# Recognition of a Rothia YlxR family protein by a nanobody

The starting design was a nanobody (VHH) of 119 residues, modeled against a YlxR family protein from Rothia. It met the target with its first and third complementarity-determining regions (CDR1 and CDR3) and one face of its framework.

Target sequence: MRTCVGCRATEPAQVLTRVALQTVEGSTPAAVFDEQRTLGGRGAWIHPGKDCLDKALKKGAFNRAFRTRVTTDQLVIKT

Starting nanobody sequence: QLQLVESGGGLVQAGGSLRLSCTASGRAYRMGWFRQGPGKEREFVALIIWSDGSTYYADSVKGRFTISRDNAKNTLYLQMNSLKSEDTAVYYCAAIEQGYPGYELVAYWGKGTRVTVSS

Predicted complex (target, then binder):
Amino acid sequence: MRTCVGCRATEPAQVLTRVALQTVEGSTPAAVFDEQRTLGGRGAWIHPGKDCLDKALKKGAFNRAFRTRVTTDQLVIKT
Amino acid sequence: QLQLVESGGGLVQAGGSLRLSCTASGRAYRMGWFRQGPGKEREFVALIIWSDGSTYYADSVKGRFTISRDNAKNTLYLQMNSLKSEDTAVYYCAAIEQGYPGYELVAYWGKGTRVTVSS
Repeated sequence: MRTCVGCRATEPAQVLTRVALQTVEGSTPAAVFDEQRTLGGRGAWIHPGKDCLDKALKKGAFNRAFRTRVTTDQLVIKT
Repeated sequence: QLQLVESGGGLVQAGGSLRLSCTASGRAYRMGWFRQGPGKEREFVALIIWSDGSTYYADSVKGRFTISRDNAKNTLYLQMNSLKSEDTAVYYCAAIEQGYPGYELVAYWGKGTRVTVSS
């Protein structure tokens, strides 16, 4: 069970989408979607949709989840 | 673009059954059902992983609902048995893929089909 960082509902991990950090030396870590769960490190979890993503972005949920400042410009949901 | 069309919603008495269908124009890595009840946020109902057929259910529907698929028709089903008034909601079909270049999320949602369970 994991908690969505947008709406705070608890779901099986397979229902949520994993967000992980991609680190480049000398740069702020970037939060990226890790749907296939191939990236290591701490994960944040979110429902796959703009509603929960927008909530998480508005309240700085990824900075809290990763305990550091992260960029979120790569968290793009295409339709 | 993946298109999702739900059908099968309607009015049913408590204890009754309905089968929802979702016809897709293609396949996705994960497909499933979410619902939004009156005055509530959209919530997870059931999910299937297309590659291996693994299924997951919200605790509130486990044992009563069954998700299934017909690969030949690209159709996803939700069999809903022992319906309760709290199951009243608009049910949405959803499909989730990893986007290119591999870190974007692609999420498709149907328009929804309304289910009303009367007591």

Every complex described here was a computed model, and every binding outcome a prediction rather than a measurement. Numbering is sequential along each chain and follows no antibody scheme.

The binder's CDR3 ran alongside the target's C-terminal strand, Val76 to Lys78, and also reached target Val32, Phe33 and Pro48. From CDR1, Arg30 extended toward the target backbone at Gln14 to Leu16. In the framework, Phe44, Leu47 and Tyr56 gathered around target Gln14 and Val15, while Glu41 paired with target Lys55.

## The surface around target Phe33 and Glu35

The first variant combined Y29W in CDR1 with G102S in CDR3, and predicted binding was essentially unchanged. Tyr29 had rested against target Glu35, which the larger tryptophan only grazed. Gly102 had brushed target Phe33, and serine found no lasting partner. The starting design remained the template, the best design so far and the basis for the next variant.

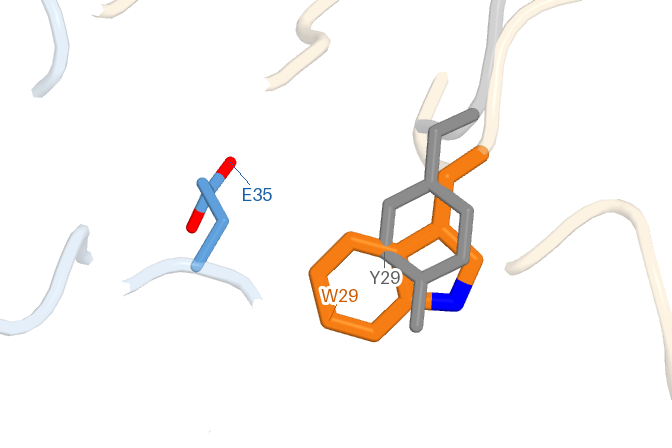
The Y29W substitution near target Glu35, with the old side chain in gray, the new one in orange and the target in blue. Each close-up shows one of several predicted models, with close polar atoms joined by dashes; the text goes by what most predictions agree on, which may be fewer bonds.

Together, the CDR3 substitutions Y103H and L105T were computed to be unfavorable. Tyr103 had lain against target Val32 and Leu39. Leu105 had fitted among target Thr17, Phe33, Pro48 and Ile77, while its backbone hydrogen-bonded to Val76 and Lys78. The variant could not be placed reliably on the target. Smaller, more polar side chains may have covered this largely nonpolar surface less well, but their effects could not be separated, and neither was kept.

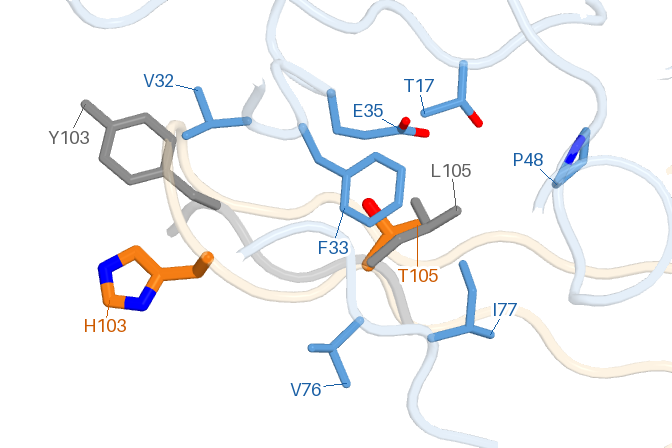
L105T and Y103H, shown with target residues including Thr17, Val32, Phe33 and Ile77.

## The target loop at Pro48 and Gly49

With A107E, near the end of CDR3, predicted binding was much stronger. Alanine had offered only a backbone hydrogen bond to target Lys78. Glutamate preserved it, laid its side chain against target Pro48 and Ile77, and hydrogen-bonded to the backbone of Gly49. Binder Phe34 and Trp109 also closed in on Pro48, although Leu105 lost its contacts with Pro48 and Val76, and Phe44 left target Glu11.

Gly49 lies just before a target helix. The first turn of a helix exposes backbone NH groups that suit a carboxylate, which plausibly explained the gain. This variant became the template.

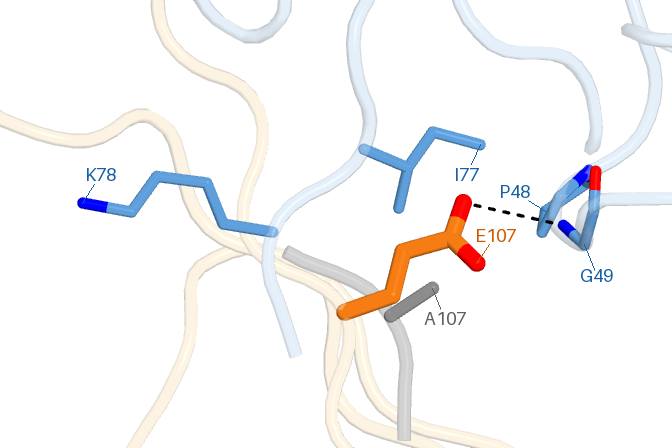
A107E beside target Pro48, Gly49, Ile77 and Lys78.

## Target Gln14 to Thr17 and the middle of CDR3

The CDR1 substitution R30H had a strongly negative predicted effect. In the starting complex, arginine had hydrogen-bonded to target Thr17 and to the backbone of Gln14, Val15 and Leu16, and had formed a salt bridge with Glu35. The histidine variant gave no dependable binding geometry. Shorter and mostly uncharged at neutral pH, histidine probably could neither reach the backbone carbonyls nor balance the acid. Arg30 was retained.

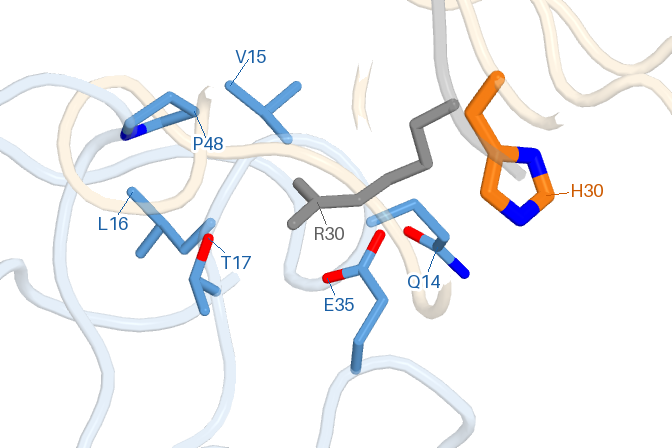
R30H, superimposed on the template's pose, with target Gln14 to Thr17, Glu35 and Pro48.

Y100T, in the middle of CDR3, made no appreciable difference to predicted binding. Neither tyrosine nor threonine held a steady contact with the target, so there was apparently little to lose. The template stayed as it was.

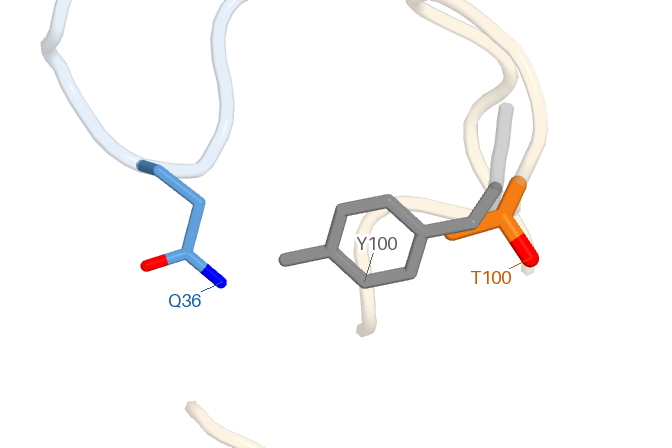
Y100T, shown with target Gln36.

A variant carrying L47Q in the framework and E104D in CDR3 was expected to be a much weaker binder. Leu47 had made only glancing contact with target Gln14 and Val15, while Glu104 had leaned on target Lys78 and formed a salt bridge with it. The new complex was too uncertain to interpret. The shorter aspartate may have strained the ion pair, or glutamine may have disturbed a nonpolar patch of the framework. Both substitutions were dropped.

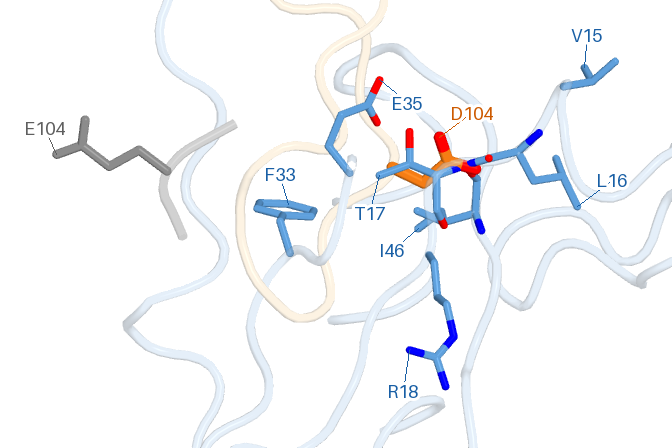
E104D, superimposed on the template's pose, in a view that includes target Val15 to Arg18, Phe33 and Glu35.

## CDR3 from target Gln36 to Pro48

Predicted binding became stronger with Q98P in CDR3. Glutamine had touched target Glu35 and hydrogen-bonded to the backbone of Gln36. Proline gave up that bond and set its ring against both residues. Because proline restricts its own backbone, it may have helped hold CDR3 in a shape that matched this target loop. Pro98 joined Glu107 in the template.

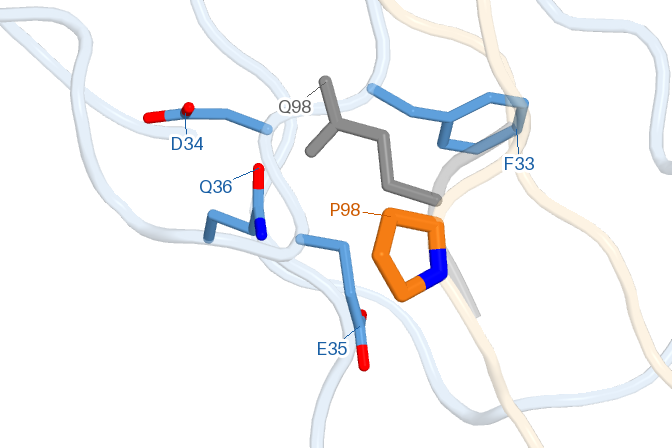
Q98P next to target Phe33, Asp34, Glu35 and Gln36.

The pairing of Y100P with L105T was computed to be neutral. Proline lost the faint contact between Tyr100 and target Gln36. Thr105 no longer reached target Thr17, but it stayed against Phe33 and Glu35, touched Ile77, added a hydrogen bond to Glu35 and kept the backbone bond to Lys78. Binder Val106 also met target Thr79.

The template did not change. This tolerance of threonine cast suspicion on Y103H in the earlier pair, although the different template and partner substitution left the matter open.

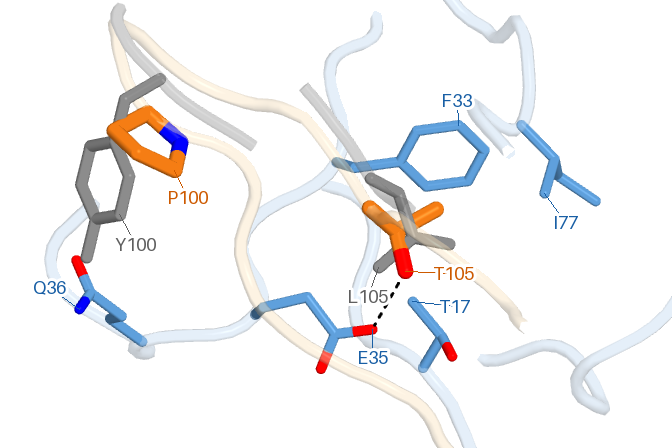
L105T and Y100P with target Thr17, Phe33, Glu35, Gln36 and Ile77.

I96F and V106Y placed an aromatic ring on each flank of CDR3, and their joint predicted effect was positive. Ile96 had contacted target Pro48, and phenylalanine extended that coverage to Gly49. Tyr106 lay against target Lys78, as valine had. In the framework, Arg42 gained a salt bridge to target Asp51, while Phe44 and Leu47 settled against target Glu11 and Val15, respectively. In exchange, binder Arg30 lost its hydrogen bond to Thr17, Phe34 left Pro48, and Pro98 drew away from Gln36.

Flat rings fit well against proline, exposed backbone and the hydrocarbon stem of lysine, so either substitution could have contributed. Both were carried into the template.

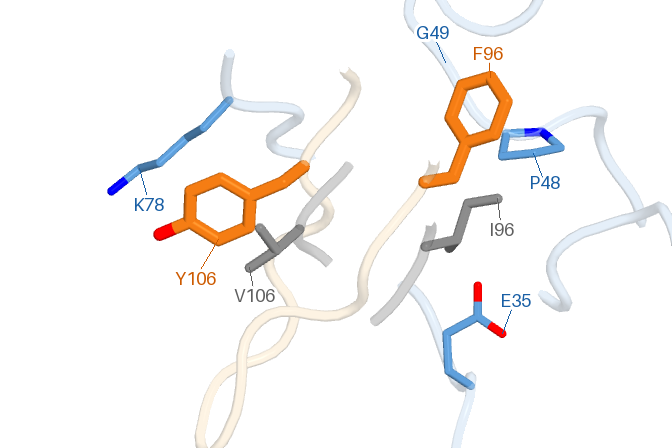
I96F and V106Y with target Glu35, Pro48, Gly49 and Lys78.

The Y100V variant was expected to bind about as well as this template. Tyr100 had by now come to rest on target Gln36, and valine lost that contact. Binder Glu104 also slipped off target Val76. Neither contact appeared to be worth much, and the substitution was not adopted.

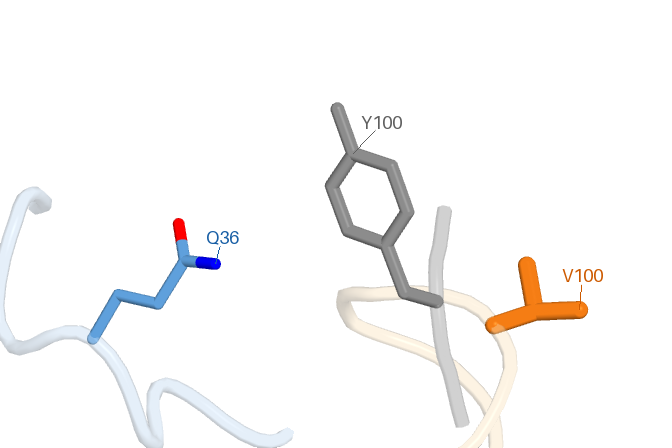
Y100V, shown with target Gln36.

## CDR1 between target Gln14 and Glu35

R30K left predicted binding at about the same level. Lysine kept the salt bridge to target Glu35 and the hydrogen bonds to the backbone of Gln14 and Leu16, though not to Val15. Binder Tyr29 gained contact with Glu35, while Glu104 and Leu105 lost touch with target Val76 and Thr17, respectively. Set beside the histidine result, this suggested that the site needed a long, positively charged hydrogen-bond donor, a role either basic residue could fill. The template kept arginine.

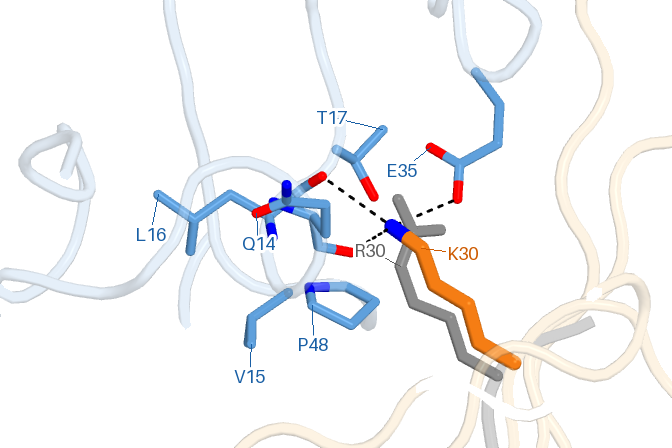
R30K with target Gln14 to Thr17, Glu35 and Pro48.

## Along the target's C-terminal strand

For Y106E, predicted binding was weaker. The tyrosine had lain along target Lys78, whereas glutamate only skimmed Ile77 and Lys78 and formed no salt bridge. Binder Arg30 also lost its bond to the backbone of target Val15. Nonpolar contact with the lysine seemed to matter more here than an opposite charge, perhaps because binder Glu104 already supplied one. Tyr106 stayed.

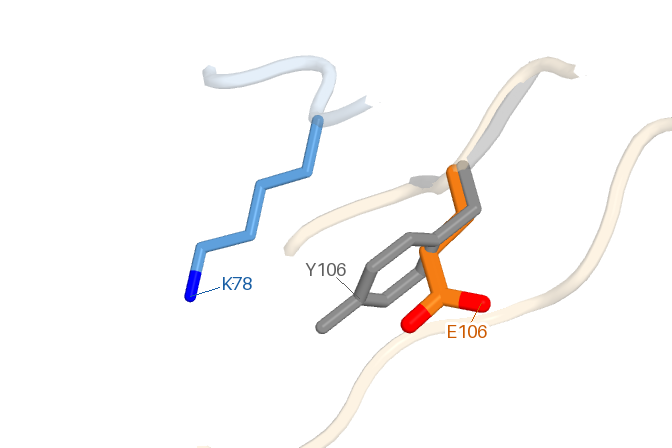
Y106E beside target Lys78.

The predicted effect of L105I was negligible. Isoleucine reproduced leucine's contacts with target Thr17, Phe33 and Glu35, along with the backbone hydrogen bonds to Val76 and Lys78. Such backbone pairing can survive a change of side chain, and the two isomers apparently filled the space equally well. Leucine remained in the template.

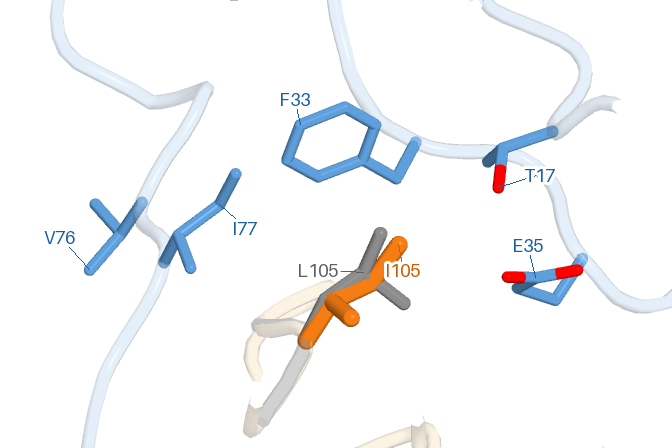
L105I among target Thr17, Phe33, Glu35, Val76 and Ile77.

E107L was computed to be highly unfavorable. In the template, glutamate had nestled among target Gly49, Lys50, Ile77 and Thr79 and hydrogen-bonded to the backbone of Lys50. Leucine retained only the Ile77 contact and the backbone bond to Lys78. Binder Arg42, Phe44 and Phe96 also parted from target Asp51, Glu11 and Gly49, respectively, and contacts regained by Arg30, Pro98 and Leu105 did not compensate.

Since alanine and leucine both fared far worse than glutamate, bulk alone was an unlikely explanation. The carboxylate probably capped the start of the target helix, and it was kept.

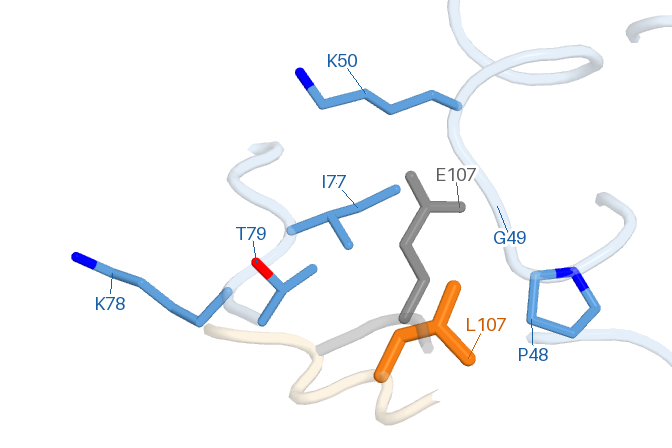
E107L with target Pro48 to Lys50 and Ile77 to Thr79.

## The CDR3 tyrosines

With Y100G, predicted binding held steady. Removing the side chain abolished the contact with target Gln36 at no evident cost. Like the threonine, proline and valine variants, this pointed to a peripheral position, and the template was left alone.

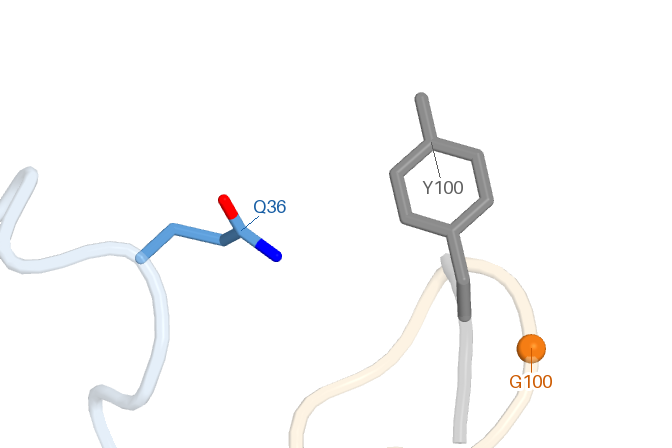
Y100G, shown with target Gln36.

Combining Y103L with Y106E gave what was expected to be a far weaker binder. Tyr103 had covered target Gln22 and Val32 and hydrogen-bonded to Gln22. Leucine made only loose contact with these residues and with Phe33 and Leu39, while Glu106 again scarcely reached Lys78. The salt bridge from binder Arg42 to target Asp51 was lost, as were the contacts of Leu47 with Val15 and Phe96 with Gly49, though binder Pro98 and Glu107 gained interactions.

The loss exceeded that from Y106E alone on the same template, implying a further cost from Y103L, probably because leucine lacked tyrosine's reach and hydroxyl group. Neither substitution was kept.

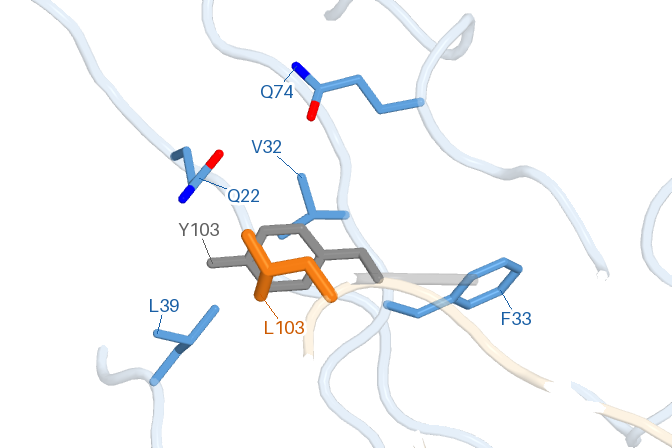
Y103L with target Gln22, Val32, Phe33, Leu39 and Gln74.

## The interface as a whole

The highest-ranked design of the series carried I96F, Q98P, V106Y and A107E. Its predicted binding was much stronger than that of the starting design, and its interface was modeled with confidence.

Final nanobody sequence: QLQLVESGGGLVQAGGSLRLSCTASGRAYRMGWFRQGPGKEREFVALIIWSDGSTYYADSVKGRFTISRDNAKNTLYLQMNSLKSEDTAVYYCAAFEPGYPGYELYEYWGKGTRVTVSS

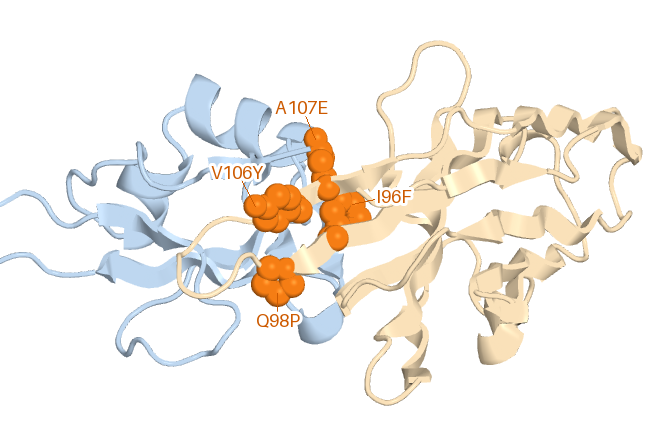
The final complex, with the target in pale blue, the binder in pale orange and the side chains that differ from the start as orange spheres.

The predictions favored a binder whose CDR3 backbone paired with the target's C-terminal strand, supported by two charged anchors. One was glutamate at binder position 107, bonded to the target backbone at Gly49 or Lys50. The other was arginine or lysine at position 30, linking target Glu35 to the backbone of Gln14 and Leu16. Around these, the models preferred proline at 98, tyrosine at 103 and aromatic rings at 96 and 106, although the gain from those two rings was seen only jointly.

Binder position 100 accepted every replacement tried, and position 105 accepted isoleucine and, in one setting, threonine. The predictions argued against alanine or leucine at 107, histidine at 30 and glutamate at 106. On the less direct evidence of paired substitutions, they also disfavored a smaller side chain at 103 and the combination of L47Q with E104D.